Side-chain swaps in a minibinder against corrinoid adenosyltransferase

This site on a gammaproteobacterial corrinoid adenosyltransferase mixes hydrophobic side chains and exposed glycine backbone with charged groups. A binder has to cover the nonpolar surface without paying too much to strip water from the polar atoms beside it. Ours is a three-helix minibinder of 77 residues.

Target sequence: MGHRLSKIVTKTGDSGTTGITGNIRLEKYHPRIETIGLIDELNSLLGVGIAHLHQEIAHYEGNNAPQSATQLRTIEKEWSFIQHLLFNIGGELSMPGIDLIKEDHVTKLEIALTEYNDGLAPLKEFILPGGSLLVAQTHYIRAISRKGERALWALKSQDEQVNEYSLKLLNRLSDYFFVMARTIAKLTHTEEIFWNAEIEL

Starting binder: SRAEDVKRYRKQRREGRETAEELIEKLPEEEREEAREEAEKLYSEMLEAINEYEETGKLNEEALLRAANFVYTLLRQ

Predicted starting complex, target first:
């Protein structure tokens, strides 16, 4: 059943049109196709982030810090769940009008981000993205989630069918990944990088 | 309403199936028959889910999800 997907090779892009056709002729830069590509990019970057999480988990298990490893494994499970939601957004975009993202998916994300945020101290300065590979990657994932949200809004503004819960989900993901970058920095004892008005070369 | 939902789902199934058929014809020839068999299974299960929803008000959402994701996997090549 599933092995079918690993063998798919397609040449649908060779003519400069895509396969979303039926009675609709789509150009290769059509906002819907661009949005599918951005969702794929976001999900791929999240996969890179999960790989970095695995490295951190192995590090803490090897150094007898099991509580840190347990917290990072919880985050890994959340990010895996988010990957499945992003895949389903791809499905929605591919069969417009099938609404796979629901209100409770958004609510679960809102609860999670609130709980993590409650564990963080207030900021006193602007954060620059960096500090560790995982923290920097988390900020990068956030930036692409915002790009994906803008693409969904652009699609909706052209009278295309867009699930409003998918719009809400991407909006919450940008807050979630900001909070997660800070949470991960705390869990991994990584100093956050702050903007400095007096910086010199 | 349920009646409006059923009409919408049937339209979406028809359009999704047509898109899948077009994309399958772009696959390497040796892969097309297996893809057609999977499509037939998925869109039959989607039809069953729609009919059950019409009769009972309960929707087998996994069937809709699998049909949509099949098209998505063909498109993201």
């Amino acid at each position: 059943m599933g092995h079918r997907l690993s063998k798919i090779v397609t040449k649908t892009g060779d003519s400069g049109t895509t396969g979303i056709t039926g009675n609709i002729r789509l150009e290769k830069y059509h906002p819907r196709i661009e949005t599918i590509g951005l969702i794929d990019e976001l999900n791929s970057l999240l996969g890179v982030g999960i790989a970095h999480l695995h490295q951190e988990i192995a590090h803490y298990e090897g150094n007898n810090a099991p509580q840190s490893a347990t917290q990072l494994r919880t985050i890994e499970k959340e990010w895996s769940f988010i990957q499945h939601l992003l895949f389903n957004i791809g499905g929605e975009l591919s069969m417009p009008g099938i609404d796979l993202i629901k209100e409770d998916h958004v609510t679960k994300l809102e609860i999670a981000l609130t709980e993590y945020n409650d564990g963080l101290a207030p900021l006193k300065e602007f954060i620059l993205p960096g500090g560790s590979l995982l923290v920097a990657q988390t900020h990068y994932i956030r930036a692409i989630s915002r790009k994906g949200e803008r693409a969904l809004w652009a699609l909706k503004s052209q009278d295309e069918q867009v699930n409003e819960y998918s719009l809400k989900l991407l909006n919450r993901l940008s807050d979630y990944f900001f909070v997660m970058a800070r949470t991960i920095a705390k869990l991994t004892h990584t100093e956050e990088i702050f903007w400095n008005a007096e910086i010199e070369l | 309403s349920r009646a409006e939902d059923v009409k919408r789902y049937r339209k979406q199934r028809r359009e999704g199936r047509e898109t899948a058929e077009e994309l399958i014809e772009k696959l390497p020839e040796e892969e097309r028959e297996e893809a057609r068999e999977e499509a037939e299974k998925l869109y039959s299960e989607m039809l069953e889910a729609i009919n059950e929803y019409e009769e009972t008000g309960k929707l087998n959402e996994e069937a809709l999800l699998r049909a949509a994701n099949f098209v998505y996997t063909l498109l993201r090549q």

All structures and outcomes here are computed, and none has been checked by experiment.

In the starting model, the binder's third helix lies across target helices carrying I36, D40 and the stretch from F87 to S94. Its first helix reaches the target loop at G97 and I98, and its second meets target R4, K7 and M95. Each candidate is made from, and compared with, the best design so far, which we call the template.

1. As far as predicted binding goes, Y72T is severely detrimental. In the template, this third-helix tyrosine lies against target I36, F87, G90 and G91 and hydrogen-bonds to target D40. With threonine, the binder cannot be placed reliably. Glycines leave room on a helix surface for a flat ring, and a short, branched side chain probably cannot fill that space.

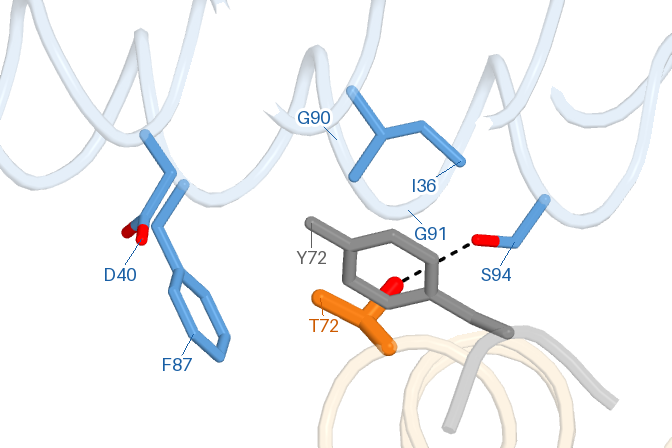
Y72T, with the old side chain in gray, the new one in orange, and target residues including I36, D40 and F87 in blue. These views use one predicted model apiece and draw its polar contacts as dashes; the text counts only contacts that most of the models share.

2. Next to the template, the L75F candidate is predicted to bind about equally well. Leucine, near the end of the third helix, touches target S94, and phenylalanine extends that reach to target I33 and I36. Meanwhile binder Q77 loses target T10. The extra hydrophobic contact brings no clear net gain, so the template stands.

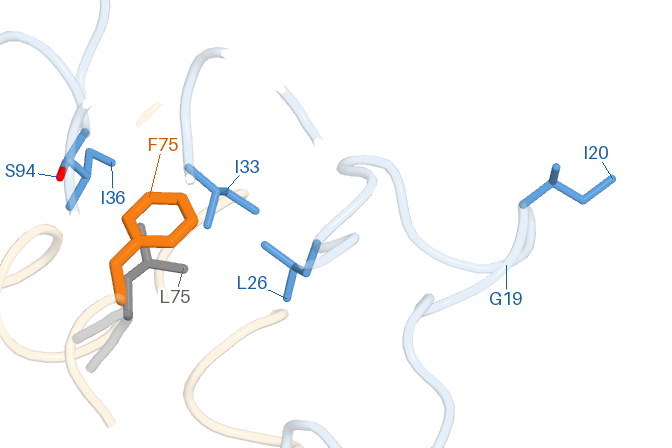
L75F beside target I33, I36 and S94.

3. Were the binder to take on E31W and Y72D, the expected result would be a large loss of binding. E31, on the second helix, ordinarily pairs with target R4 and touches target K7, while Y72 covers the glycine patch. No dependable complex emerges with both replaced. Removing the ring and putting a carboxylate near target D40 could be enough to explain this, though the tryptophan's share cannot be separated.

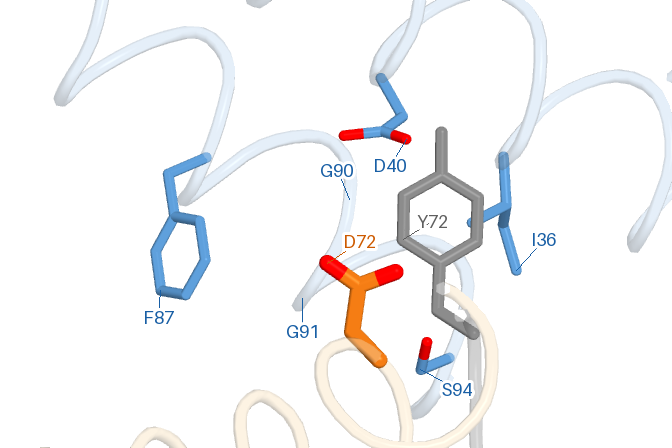
Y72D with target I36, D40, F87, G90 and G91.

4. For Y72F, the predicted change in binding is essentially nil. Phenylalanine gives up the hydrogen bond to target D40 but still rests on target I36, F87, G90 and G91. Elsewhere, binder Y9 picks up target I98 and binder E34 leaves target R4. Set beside threonine, this suggests that the ring matters much more than the hydroxyl. The template keeps its tyrosine.

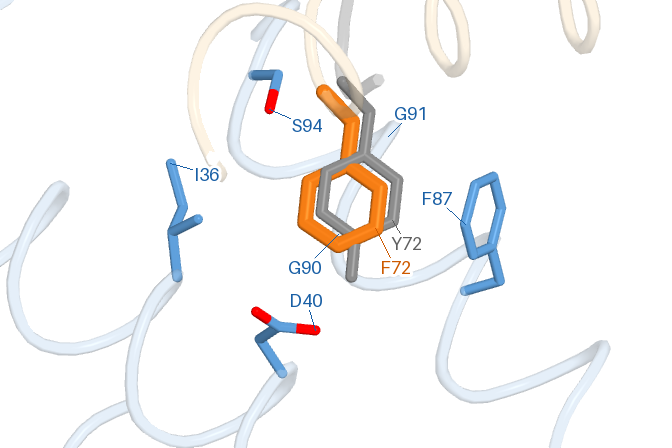
Y72F among target I36, D40, F87, G90 and G91.

5. With K41I, the modelled complex seems about as tightly bound as before. The second-helix lysine only grazes target M1, and isoleucine finds no lasting partner. Binder E34 and Q77 also let go of target R4 and T10, respectively, which suggests that these contacts contribute little. The swap is not kept.

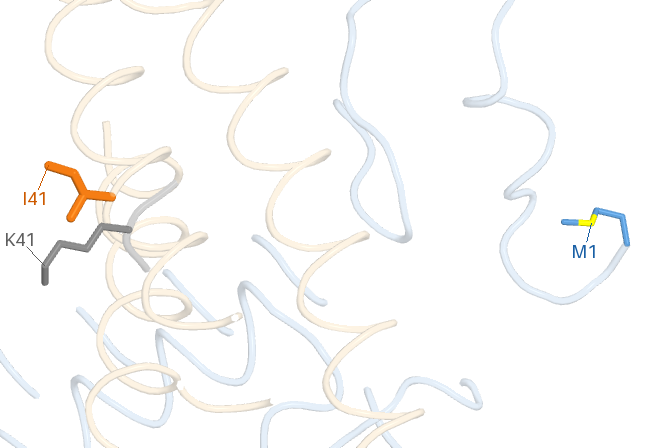
K41I near target M1.

6. All told, the Q12A candidate is predicted to bind far more strongly. The first-helix glutamine lies against target G97 and I98 and hydrogen-bonds to the G97 backbone, whereas alanine touches only I98. Around it, binder R8 gains target G97 and binder Y9 and M46 gain target I98, although binder V71 loses target M95. The small methyl group probably lets its neighbours settle against the loop, which would more than repay the lost hydrogen bond. This candidate becomes the template.

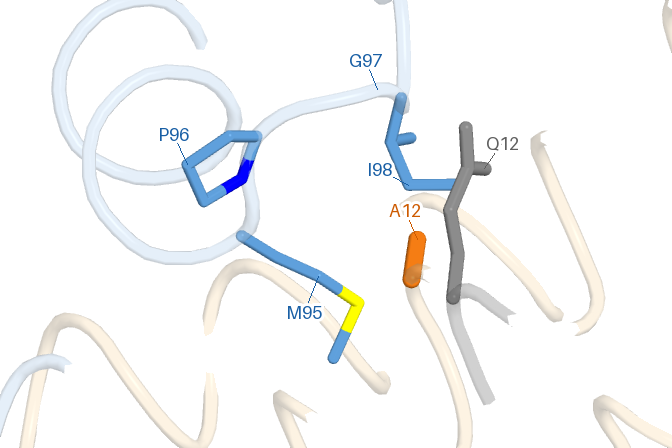
Q12A beside target M95, P96, G97 and I98.

7. In terms of computed binding, L23I is neutral. In the current template, this first-helix leucine touches target T12 and G19, and isoleucine retains only G19. Also lost are the salt bridge from binder E22 to target R25, the contact of binder Y43 with target M95, and the hydrogen bond from binder Y72 to target D40. These losses carry no evident cost, but with no gain either, leucine stays.

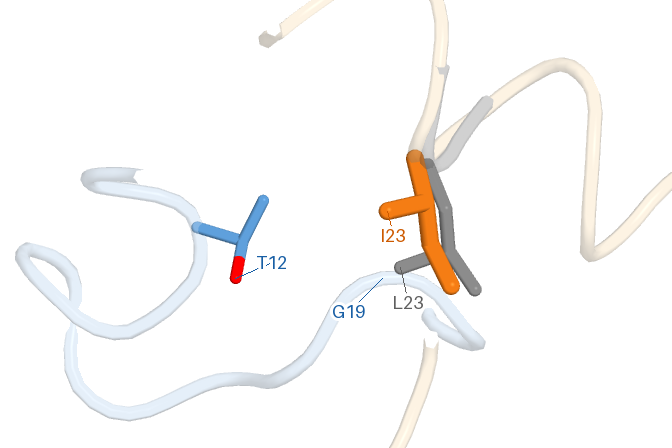
L23I with target T12 and G19.

8. Compared with the template, A35F binds about as well in the prediction. Alanine on the second helix just brushes target R4. The much larger phenylalanine makes no persistent contact, and binder Q77 slips off target T10. The ring apparently has no pocket within reach, and we keep alanine.

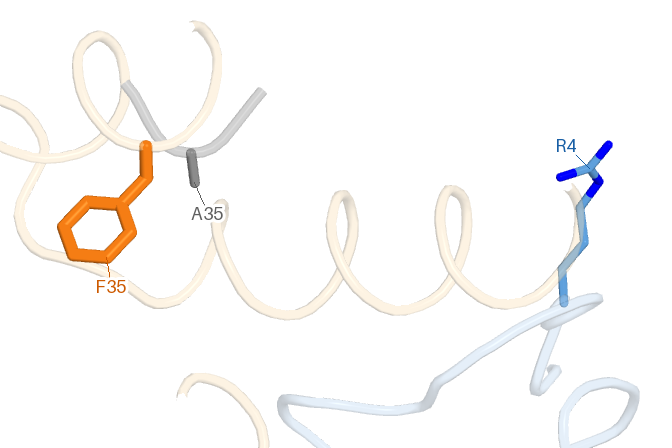
A35F near target R4.

9. Adopting R76H would be expected to weaken binding. Arginine, at the end of the third helix, lies against target D40 and forms a salt bridge with it. Histidine still touches D40, but offers a hydrogen bond in place of the ion pair. Its rigid, polar ring may fit this spot poorly, although one swap cannot separate shape from charge. The template is unchanged.

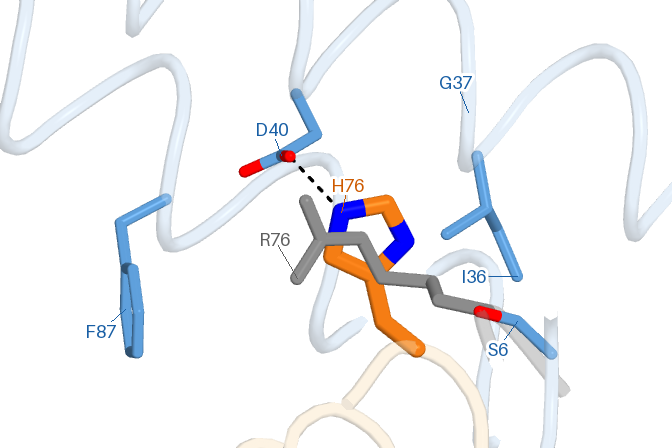
R76H with target I36, G37, D40 and F87.

10. With L75F and R76L together, the modelled complex seems more tightly bound. F75 keeps leucine's contacts with target I20 and S94 and adds target I36. L76 still rests against target D40, without the salt bridge, and binder Y72 loses its hold on D40 too. Farther away, binder P28 gains target T10 and binder E31 pairs with target R4, while binder E22 parts from target R25. A more continuous nonpolar face may suit the surface around target I36. Still, L75F was neutral on an earlier template and R76L is untested alone, so the credit belongs to the pair, and both go forward.

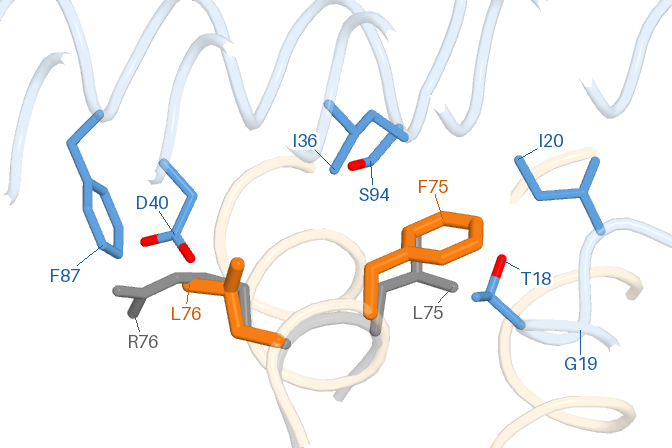
L75F and R76L with target I20, I36, D40 and S94.

11. The calculation for E15D shows no appreciable change in binding. Neither acid makes a sustained contact with the target from this first-helix position. Shortening the side chain while preserving its charge presumably leaves the interface undisturbed, and glutamate remains.

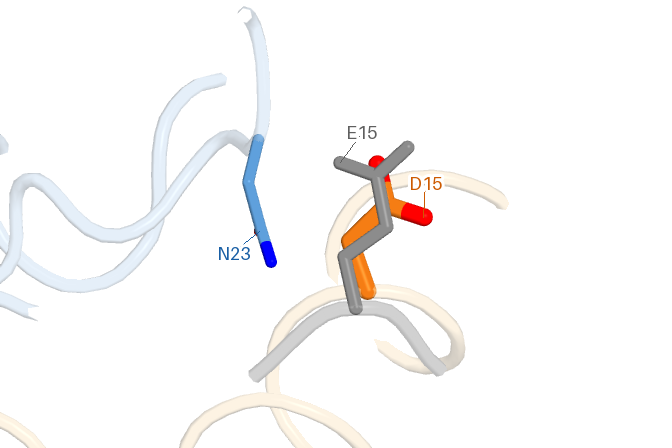
E15D and target N23.

12. On balance, the L65A candidate is predicted to bind more strongly. Leucine on the third helix touches target N88 and L100, while alanine touches only L100. No new contact appears to account for the gain. One possibility is that leucine crowds the polar N88, which hydrogen-bonds to binder N69, and that trimming it eases the fit. Alanine joins the template.

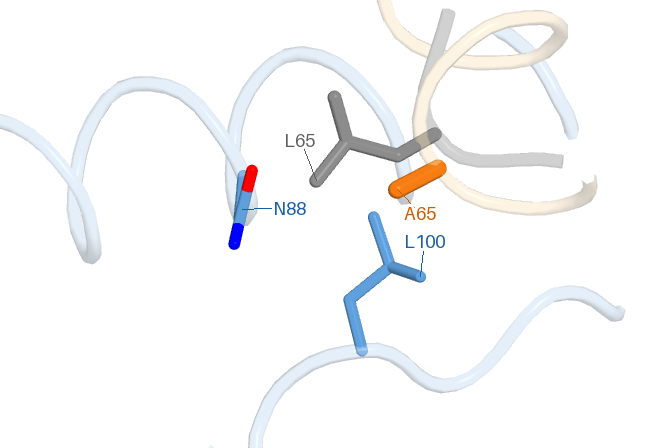
L65A beside target N88 and L100.

13. As far as modelled binding goes, R8K is neutral. The first-helix arginine touches target G97, hydrogen-bonds to its backbone and forms a salt bridge with target D99. Lysine preserves all but the hydrogen bond, and binder E22 regains target R25. Either long, positive side chain appears to serve here, and the template retains arginine.

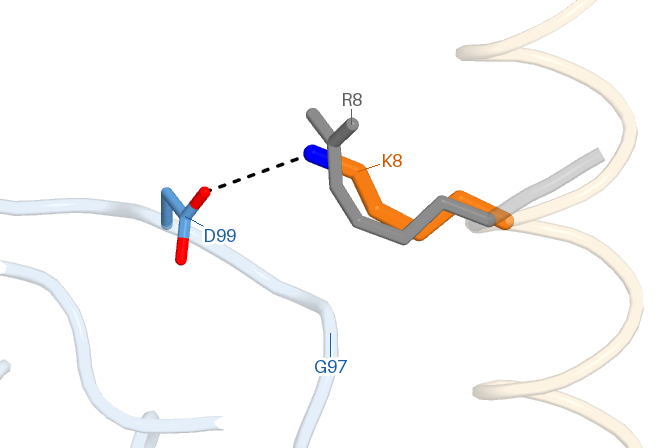
R8K with target G97 and D99.

14. Set against the template, T73W is computed to bind about equally well. Although it follows Y72 on the third helix, this threonine only skims target F87, and tryptophan establishes no stable contact. Successive helical residues point about a hundred degrees apart, so the indole may be directed away from the surface that Y72 covers. The swap is left out.

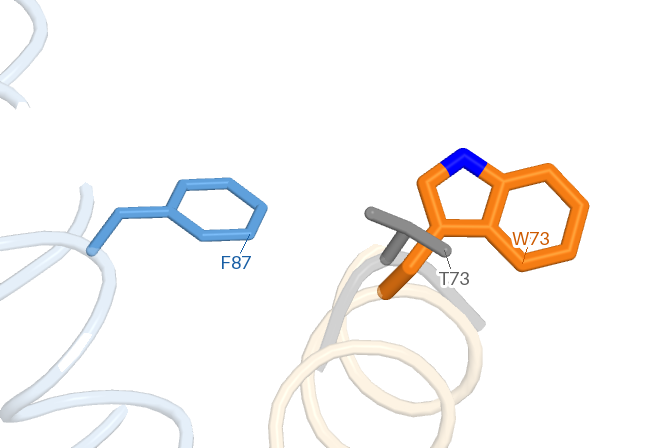
T73W near target F87.

15. Were the binder to take on M46L, we would expect little change in binding. Methionine reaches from the second helix to target M95 and I98. The shorter, branched leucine hardly reaches M95, but binder A68 now meets target I98. That redistribution may offset the lost packing. Methionine stays in the template.

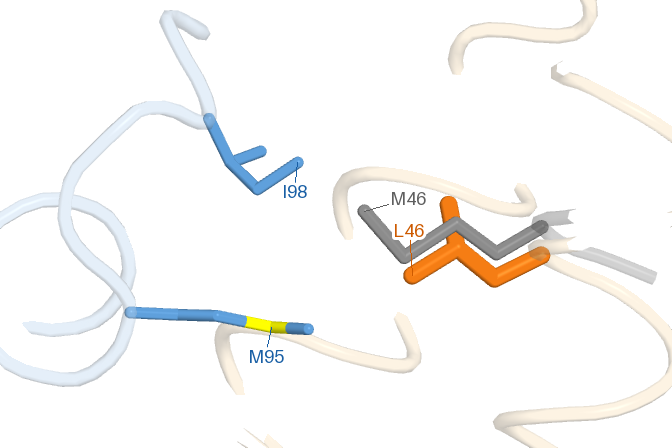
M46L beside target M95 and I98.

16. With E30Y, the predicted complex seems just about as tight. The second-helix glutamate forms a salt bridge with target K7, and tyrosine replaces it with no consistent contact. An ion pair at the edge of an interface often yields little, because water solvates the separated charges well, and that may be the case here. We keep glutamate.

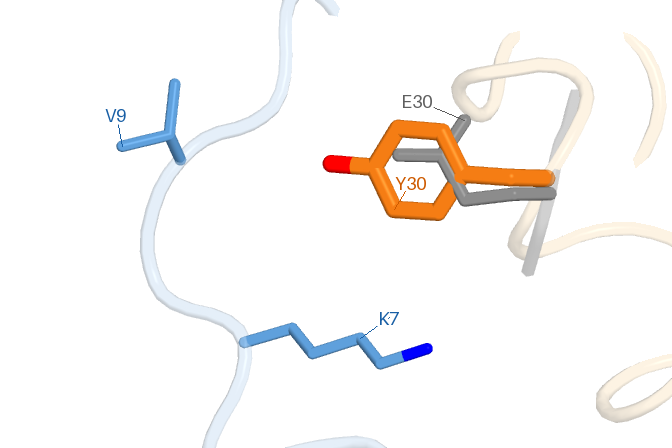
E30Y with target K7 and V9.

17. Taken together, L76I and Q77N leave predicted binding much as it was. Isoleucine rests against target D40 as leucine does. The terminal glutamine makes only glancing contact with target L5, K7 and T10, and the shorter asparagine holds none of them. Either aliphatic shape seems acceptable at binder position 76, at least in this pairing, and neither swap is carried forward.

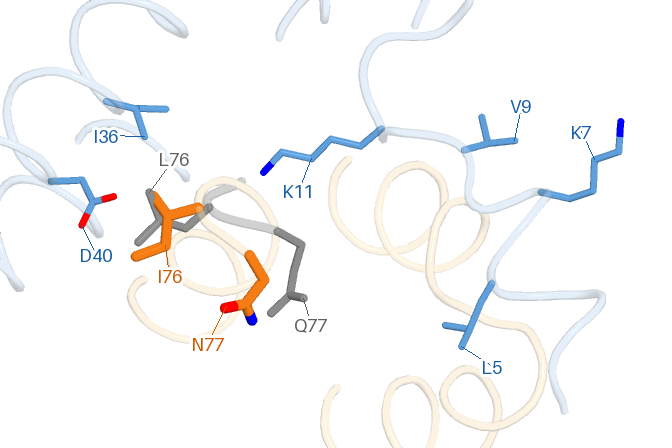
L76I and Q77N with target L5, K7, I36 and D40.

18. For predicted binding, E22L is neutral. This first-helix glutamate pairs with target R25 in some models, but has no regular partner in the current template, and leucine finds none either. The binder shifts on the target without any clear benefit, a movement the local contacts do not explain. The template stays as it is.

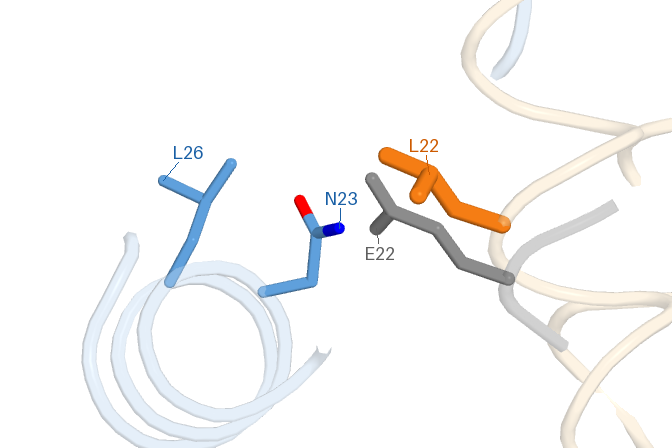
E22L with target N23 and L26.

The best design overall is candidate 12, which carries Q12A, L65A, L75F and R76L. Its interface is modelled with confidence, and it is predicted to bind far better than the starting binder.

Final binder: SRAEDVKRYRKARREGRETAEELIEKLPEEEREEAREEAEKLYSEMLEAINEYEETGKLNEEALARAANFVYTLFLQ

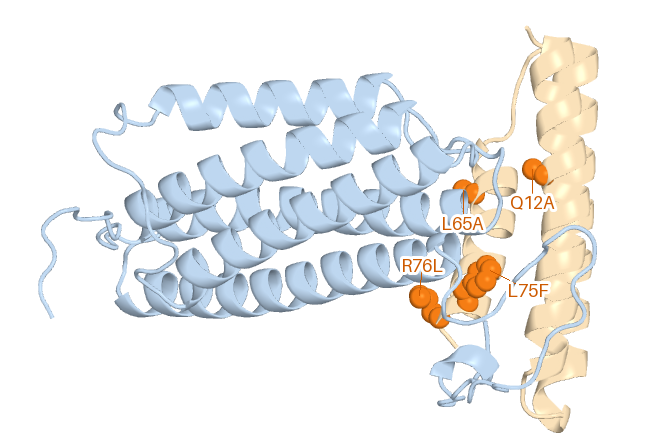
The whole final complex, with the target in pale blue, the binder in pale orange, and side chains that differ from the start as orange spheres.

The predictions favor an interface built around the binder's third helix, with an aromatic ring at position 72 lying over target G90 and G91, between I36 and F87. Tyrosine and phenylalanine both serve. Nearby, they favor phenylalanine at binder position 75 together with an aliphatic residue at 76, even at the price of the salt bridge to target D40.

Against the target loop from M95 to L100, the predictions favor alanine at binder positions 12 and 65, probably because it allows a close approach. Binder Y9, M46, L64 and A68 supply the surrounding packing, and either arginine or lysine at binder position 8 pairs with target D99.

The changes to avoid, on these models, are a short polar residue at binder position 72, histidine at 76, and a return to the bulkier glutamine at 12 or leucine at 65. Adding hydrophobic groups at binder positions 22, 30, 35, 41 or 73 brings no predicted benefit. This target appears to reward a close fit at the centre of the site more than any single hydrogen bond or peripheral ion pair tested here.